# A nanobody on a Comamonas Fis family regulator

The surface covered by this binder is mostly helical, bordered by loops, and mixes exposed tyrosines with charged and polar side chains. It belongs to a Fis family transcriptional regulator from Comamonas, and the binder is a nanobody (VHH). All structures and binding effects described here are computed predictions, not experimental findings.

Target sequence: MSRTRFFRSGGKPQGDPLKAINHHHTLLKAQEVADTMQPLRDGFGVMRAGVASHDHYVVVYTIFRIASEIEKQGVVRGLAEHIQQALQACDSYYSRCMCADVWTAHELEFSELDAMANMIELHEFQLKQLTLAELHAAARKLIARTQSTGGEVYRADIDLKNMKPMQQQKQGVPA

Starting nanobody: QVQLVESGGGLVQPGRSLRLSCAASGYSDSDTLSAWYRQAPGKQRELVASIGYGDSTNYADSVKGRFTISRDNGKNTVYLQMNSLKPEDTAVYYCNVGFGKYWGQGTQVTVSS

Predicted structure:
């Protein structure tokens, strides 16, 4: 704010220095948490219904990988086992759906459903403990690590909202 | 530029063993899924084995107990140990990393008397 001036006329305390500091580093608001969770809940919903596209899977997987980065930050921790179970469930599901470079939607098995549903609620818990800056730092770190290792992931806070079917990006199957 | 080089294929008699290797360059993410697929003449490519987050493994029913997938992240190499080979294991074997983005050129395995 270009003029965070102090001006008091009604007996209110001189400024709220915690409010000014919190404007730059405040925890995510409830609506921001809900908005951030929505792509994850939507993707899980279509996976649970057995009609998910490859792109829906990539959204869910990417968000669980961001959950792993949040765990590594250490601001919110103690979730490593749950994150592992969710990512292993993602790997198991992917292995059923992707065959010969052709995606075929399948339903989640019970153990996969349980692991993912549990991690979705724990990810919401993570988000409630973070500032926007901390969430973006985790997402940027995942993208940088993936790019430096030759991999490719969608960025959770940018690419998930603009994701489109990936027909032109499918890797060809070797002859 | 990611490159994958498969090796270790060949012609062997039924009941013998082979070990396939897939060495990656330009790719080193040890947390992502790596897999071996195979394609027999006239058939669709099928998953044989995968190794994913936390080195968790998954196998096709037709190879469980005979094949073992592993990886050495320090060498960026994924292995497939194939024991008790059968004629129906005859196929071109492909490694895949980077969630389907990168494929090797394939290595032929032929099991025949």
């Amino acid at each position: 704010m270009s003029r965070t001036r102090f001006f008091r006329s009604g007996g209110k305390p001189q400024g709220d220095p915690l409010k000014a500091i919190n404007h730059h580093h405040t925890l995510l608001k409830a609506q921001e948490v809900a908005d951030t969770m929505q792509p994850l809940r939507d993707g899980f919903g279509v996976m649970r219904a057995g009609v998910a596209s490859h792109d829906h899977y990539v959204v869910v997987y990417t968000i669980f990988r961001i959950a792993s980065e949040i765990e590594k930050q250490g601001v919110v921790r103690g979730l490593a086992e749950h994150i592992q179970q969710a990512l292993q469930a993602c790997d198991s599901y992917y292995s059923r759906c992707m065959c010969a470079d052709v995606w075929t939607a399948h339903e989640l098995e019970f153990s996969e459903l349980d692991a993912m549903a549990n991690m979705i609620e724990l990810h919401e818990f993570q988000l409630k403990q973070l500032t926007l800056a901390e969430l973006h730092a985790a997402a940027r770190k995942l993208i940088a690590r993936t790019q430096s290792t030759g991999g490719e992931v969608y960025r959770a806070d940018i690419d998930l909202k603009n994701m489109k079917p990936m027909q032109q990006q499918k890797q060809g199957v070797p002859a | 530029q990611v490159q994958l080089v498969e090796s270790g294929g060949g012609l062997v008699q039924p009941g013998r063993s082979l070990r396939l290797s897939c060495a990656a360059s330009g790719y080193s993410d040890s947390d992502t899924l790596s897999a071996w697929y195979r394609q027999a003449p006239g058939k669709q490519r099928e998953l044989v084995a995968s190794i994913g987050y936390g080195d968790s493994t998954n196998y096709a029913d037709s190879v469980k107990g005979r094949f073992t997938i592993s990886r050495d992240n320090g060498k960026n190499t994924v292995y497939l140990q194939m024991n008790s080979l059968k004629p129906e294991d005859t196929a071109v074997y492909y490694c895949n990393v980077g969630f389907g983005k990168y494929w090797g050129q394939g290595t032929q395995v032929t099991v025949s008397s």

Numbering runs sequentially along each chain, without an antibody numbering scheme. Every substitution is in the binder, and each candidate is compared with the working design, the best so far. Substitutions come in pairs, so their individual effects can only be inferred.

## The helical face and its binding loops

Changing leucine 33 to threonine and phenylalanine 99 to serine may render the binder far less potent. In the starting design, Leu33 of CDR1 rests against target Asp91 and Tyr94, while Phe99 of CDR3 lies against target Tyr61 and Tyr94. The candidate has no reliable pose, plausibly because two small polar side chains cannot cover these aromatic rings.

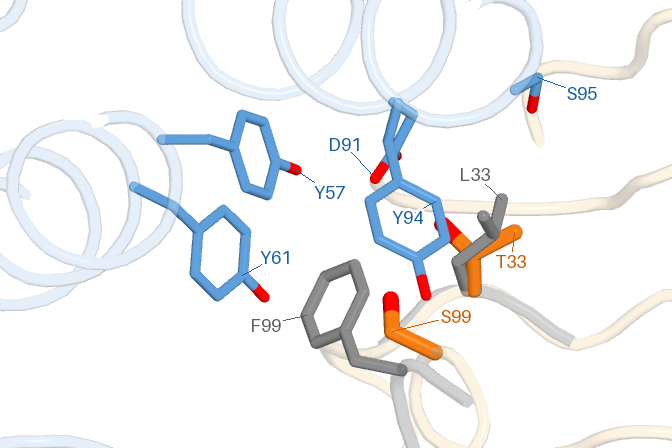
Leucine 33 to threonine and phenylalanine 99 to serine, overlaid on the earlier pose near target Tyr61, Asp91 and Tyr94, with old side chains gray, new ones orange and target residues blue. In every panel, a dashed line is a polar contact in that particular model; a bond that most other predictions lack is treated as absent in the text.

Our model estimates that tyrosine 53 to methionine with phenylalanine 99 to isoleucine greatly diminishes binding. Tyr53 of CDR2 leans on target Gln84 and Leu87, and its backbone hydrogen-bonds to target Gln88 and Asp91. Both replacements are hydrophobic, yet the binder cannot be placed with confidence. Ring shape may matter at one or both positions.

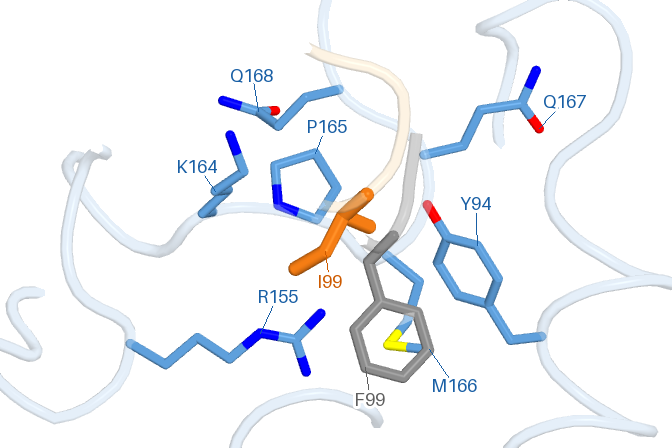
Phenylalanine 99 to isoleucine, with target residues including Tyr94, Arg155 and Met166.

Mutating leucine 33 to histidine and glycine 54 to asparagine severely compromises predicted affinity. No dependable pose emerges. Histidine puts a polar ring where leucine meets target Tyr94, and asparagine may restrict the loop at a glycine that only grazes target Gln84.

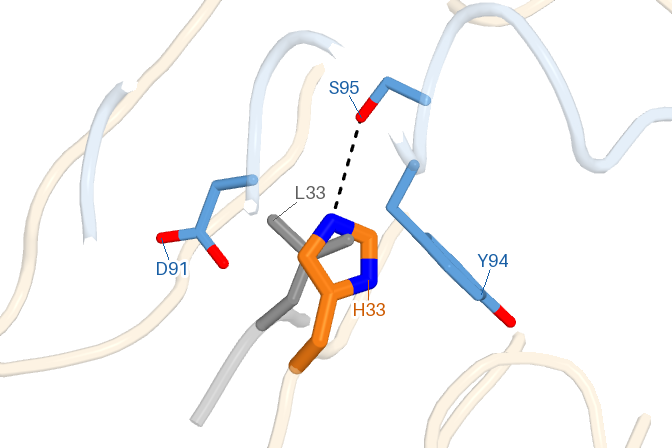
Leucine 33 to histidine, with target Asp91, Tyr94 and Ser95.

Substituting tyrosine 27 to asparagine and tyrosine 53 to threonine sharply reduces modelled affinity. Tyr27 lies over target Gly150 and Gly151, whose lack of side chains lets a flat ring approach the backbone. Shrinking it along with Tyr53 probably costs buried surface at two separate sites, and the placement becomes uncertain.

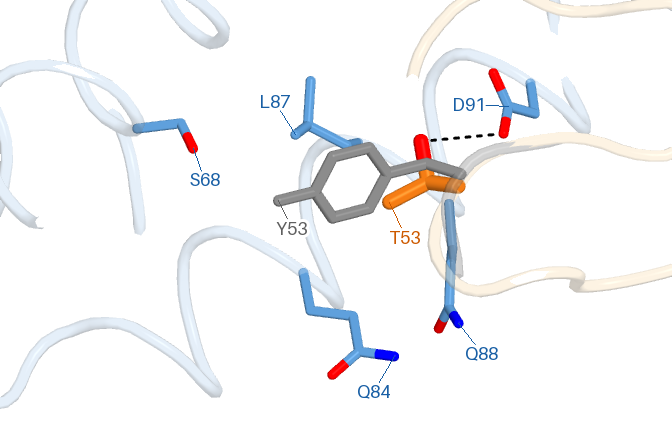
Tyrosine 53 to threonine, with target Ser68, Gln84, Leu87, Gln88 and Asp91.

The variant with serine 56 to isoleucine and asparagine 58 to aspartate is predicted to be much less able to bind. Ser56 sits against target Gln88, and Asn58 brushes target Ser95. The candidate has no convincing pose. Isoleucine may crowd the glutamine, or the new negative charge may be unwelcome near target Asp91.

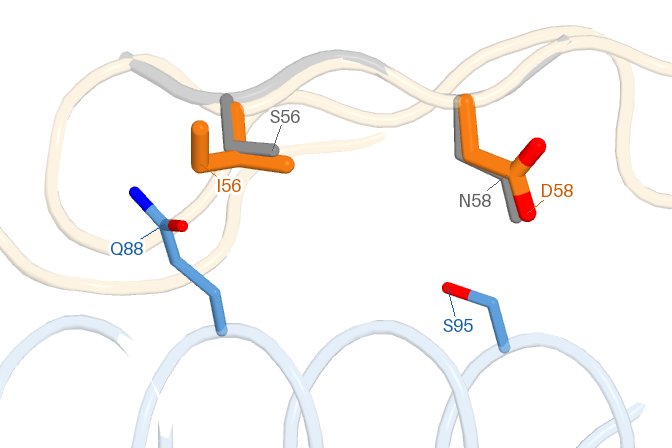
Serine 56 to isoleucine and asparagine 58 to aspartate, overlaid on the earlier pose beside target Gln88 and Ser95.

## The contacts of CDR1 and CDR3

Changing aspartate 29 to phenylalanine and glycine 100 to tyrosine may make the binder far less potent. Asp29 forms a salt bridge with target Arg65, which phenylalanine cannot do. Gly100 lightly touches target Tyr94 and Gln171, and may have no room for a ring. No trustworthy pose results.

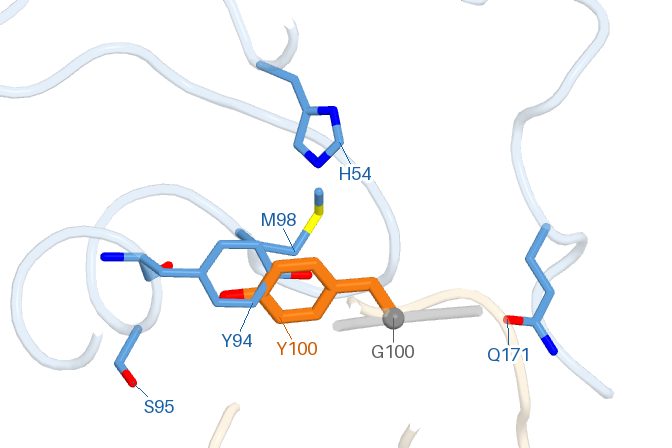
Glycine 100 to tyrosine, overlaid on the earlier pose near target His54, Tyr94, Met98 and Gln171.

Our model estimates that aspartate 29 to histidine with phenylalanine 99 to valine strongly diminishes binding. Histidine offers target Arg65 no negative charge, and valine has little reach toward target Tyr61 and Tyr94. The pose is again unresolved. Serine, isoleucine and valine at position 99 all lack a ring, which may be their shared weakness.

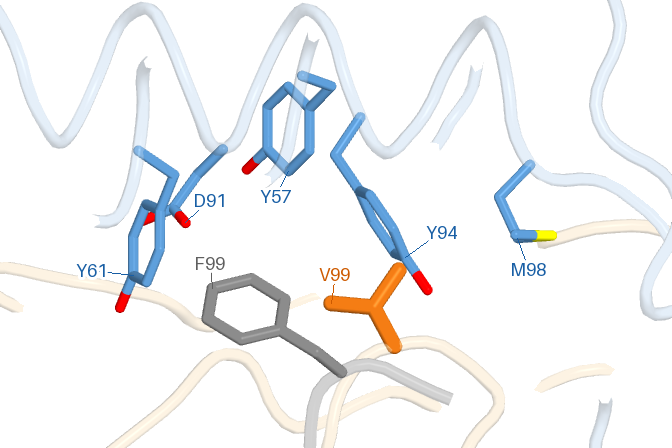
Phenylalanine 99 to valine, overlaid on the earlier pose near target Tyr57, Tyr61 and Tyr94.

Mutating aspartate 29 to arginine and aspartate 31 to proline badly compromises computed affinity. Asp31 has only marginal contact with target Tyr61, Arg65 and Lys72. The pair removes two acids from beside this basic patch, adds a positive charge and constrains the backbone. Repulsion or loop distortion could explain the absence of a settled pose.

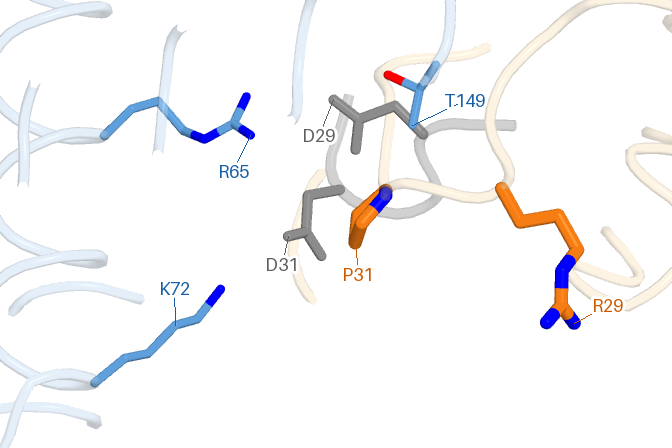
Aspartate 29 to arginine and aspartate 31 to proline, overlaid on the earlier pose near target Arg65, Lys72 and Thr149.

Substituting tyrosine 27 to leucine and lysine 101 to threonine greatly reduces predicted affinity. Leucine lacks the flat face that covers target Gly150 and Gly151, and threonine lacks the length and charge of Lys101, which lies against target Glu152. Both changes may loosen the hold on this target loop, and the candidate cannot be reliably placed.

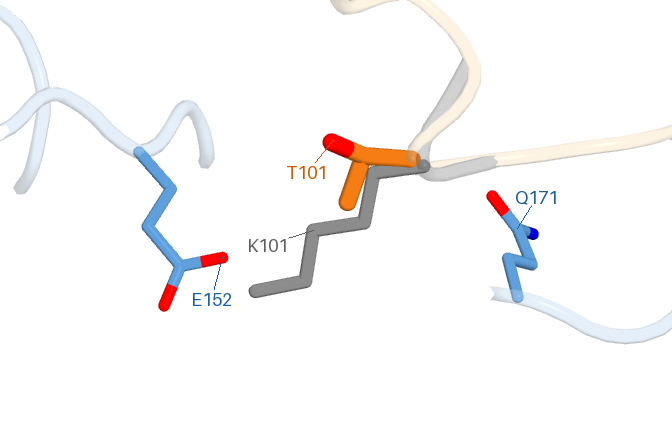
Lysine 101 to threonine, overlaid on the earlier pose beside target Glu152 and Gln171.

## The basic patch and the CDR2 edge

The variant with aspartate 31 to glutamate and asparagine 58 to arginine is predicted to be much better able to bind. One methylene longer than aspartate, Glu31 turns marginal contacts into salt bridges with target Arg65 and Lys72. Where asparagine only brushed target Ser95, Arg58 hydrogen-bonds to the backbone of target Gln88 and lies along Asp91 and Ser92. Added reach seems useful at both sites, although framework Arg45 loses its contact with target Ala100. This candidate becomes the working design.

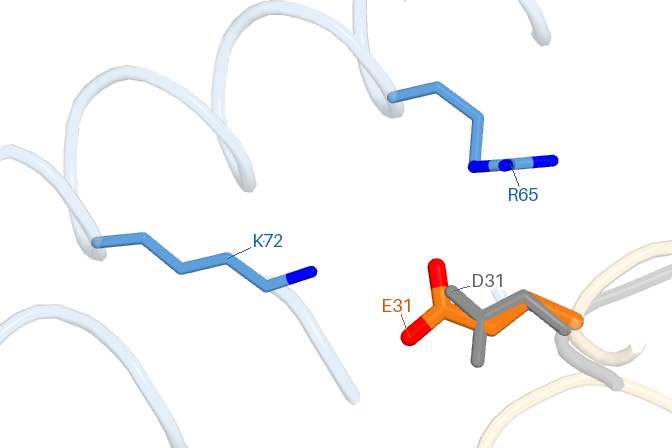
Aspartate 31 to glutamate, with target Arg65 and Lys72.

Changing aspartate 29 to phenylalanine and arginine 58 to asparagine may leave the binder far less potent. The pair removes the acid that bridges to target Arg65 and the long side chain that reaches the backbone of target Gln88. No credible pose remains, even with Glu31 present.

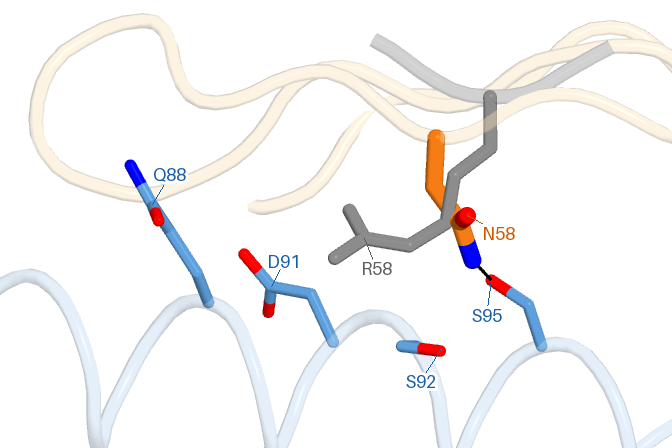
Arginine 58 to asparagine, with target Gln88, Asp91, Ser92 and Ser95.

Our model estimates that tyrosine 53 to threonine with tyrosine 102 to glutamine diminishes binding. Thr53 keeps the contacts with target Gln84, Leu87, Gln88 and Asp91, and adds a hydrogen bond to Asp91. However, it lacks the bond that Tyr53 makes to target Ser68 in the working design. Gln102 gives up a faint contact with target Gly150, and the pose shifts. A new hydrogen bond need not improve the whole interface.

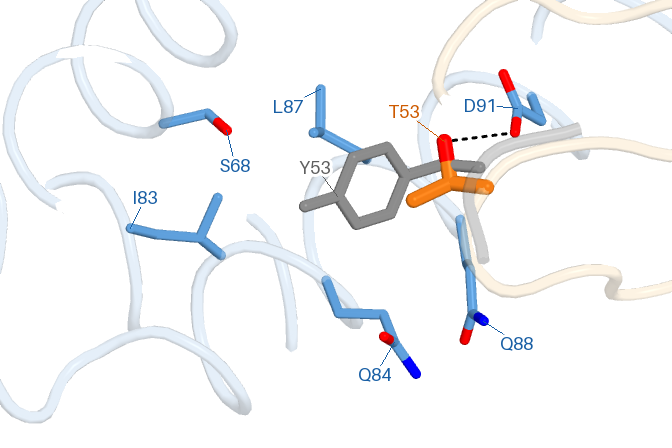
Tyrosine 53 to threonine, with target residues including Ser68, Gln84, Leu87 and Asp91.

## The tyrosine patch and its surroundings

Mutating threonine 32 to valine and leucine 33 to isoleucine strongly boosts predicted affinity. Val32 still only grazes target Tyr61 and Arg65, and Ile33 meets target Asp91 and Tyr94 as leucine does, so the local contacts do not explain the gain. Elsewhere, Tyr27 picks up contact with target Gly151, the Glu31 backbone bonds to target Tyr61, and Phe99 reaches target Val58. The pair may seat CDR1 better, and both substitutions join the working design.

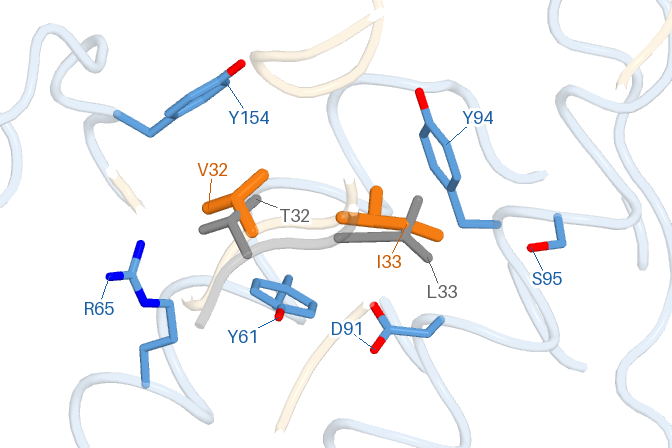
Threonine 32 to valine and leucine 33 to isoleucine, with target residues including Tyr61, Arg65, Asp91 and Tyr94.

Substituting aspartate 29 to threonine and tyrosine 102 to aspartate steeply reduces modelled affinity. Threonine cannot keep the salt bridge to target Arg65. Tyr102 skims target Gly150 and Glu152, so an aspartate there may be repelled by the glutamate. The binder's position is left undetermined.

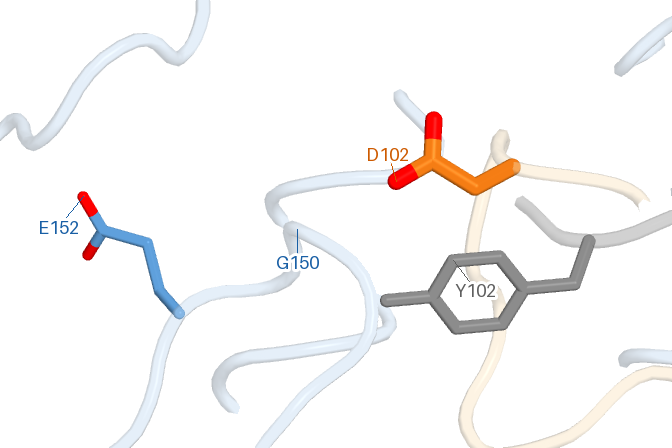
Tyrosine 102 to aspartate, with target Gly150 and Glu152.

The variant with valine 32 to isoleucine and serine 34 to alanine is predicted to be better able to bind. With one more carbon, Ile32 packs against target Tyr61 and Arg65, where valine only grazes them, and Phe99 gains contact with target Tyr94. Neither serine nor alanine at position 34 touches the target consistently, so any contribution there is probably indirect. Both substitutions are carried forward.

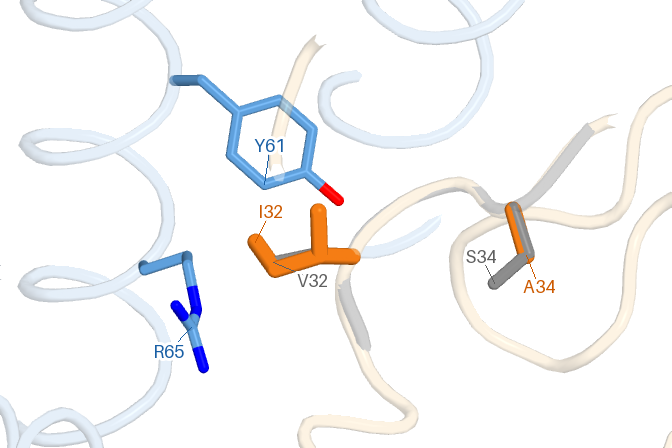
Valine 32 to isoleucine and serine 34 to alanine, with target Tyr61 and Arg65.

Changing arginine 58 to glutamine and glycine 100 to methionine may render the binder far less potent. Arg58's contacts with target Gln88, Asp91 and Ser92 vanish, as does the hydrogen bond from the Gly100 backbone to target Tyr94. Neither replacement finds a lasting partner. The pose moves, and CDR1 loses contacts with target Tyr61, Thr149 and Gly150. Methionine, like tyrosine, may be too bulky at position 100.

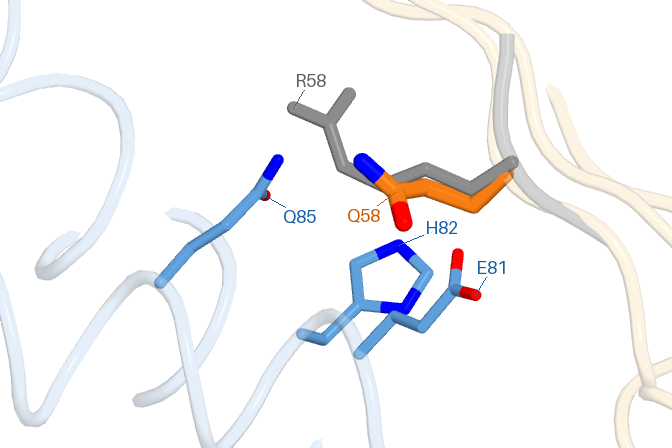
Arginine 58 to glutamine, with the earlier binder overlaid on the new pose near target Glu81, His82 and Gln85.

## What this target wants from a binder

The best design carries Glu31, Ile32, Ile33, Ala34 and Arg58. It has a confidently modelled interface and is predicted to bind far better than the starting nanobody.

Final nanobody: QVQLVESGGGLVQPGRSLRLSCAASGYSDSEIIAAWYRQAPGKQRELVASIGYGDSTRYADSVKGRFTISRDNGKNTVYLQMNSLKPEDTAVYYCNVGFGKYWGQGTQVTVSS

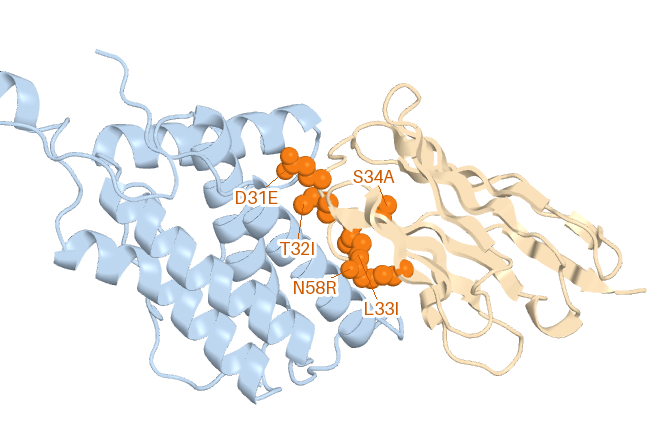
The final complex, with the target pale blue, the binder pale orange and side chains that differ from the start as orange spheres.

The predictions favor a hydrophobic center, with binder Ile32, Ile33 and aromatic Phe99 covering target Tyr61 and Tyr94. Beside it they favor acids: Asp29 pairs with target Arg65, and the longer Glu31 reaches target Arg65, Lys72 and Arg145.

Around this center, the favored design keeps binder Tyr53 against target Gln84 and Leu87, a long, basic Arg58 along target Gln88, Asp91 and Ser92, and Tyr27 over target Gly150 and Gly151. In CDR3, Gly100 bonds through its backbone to target Tyr94, and Lys101 pairs with target Glu152. Framework Tyr37, Arg45, Leu47 and Trp103 also meet target residues 98 to 101, though no candidate tests them.

Bearing in mind that no substitution is tested alone, the predictions favor avoiding loss of the acid at binder position 29, loss of the rings at 27, 53 and 99, polar side chains at 33, shorter ones at 58 and bulk at 100.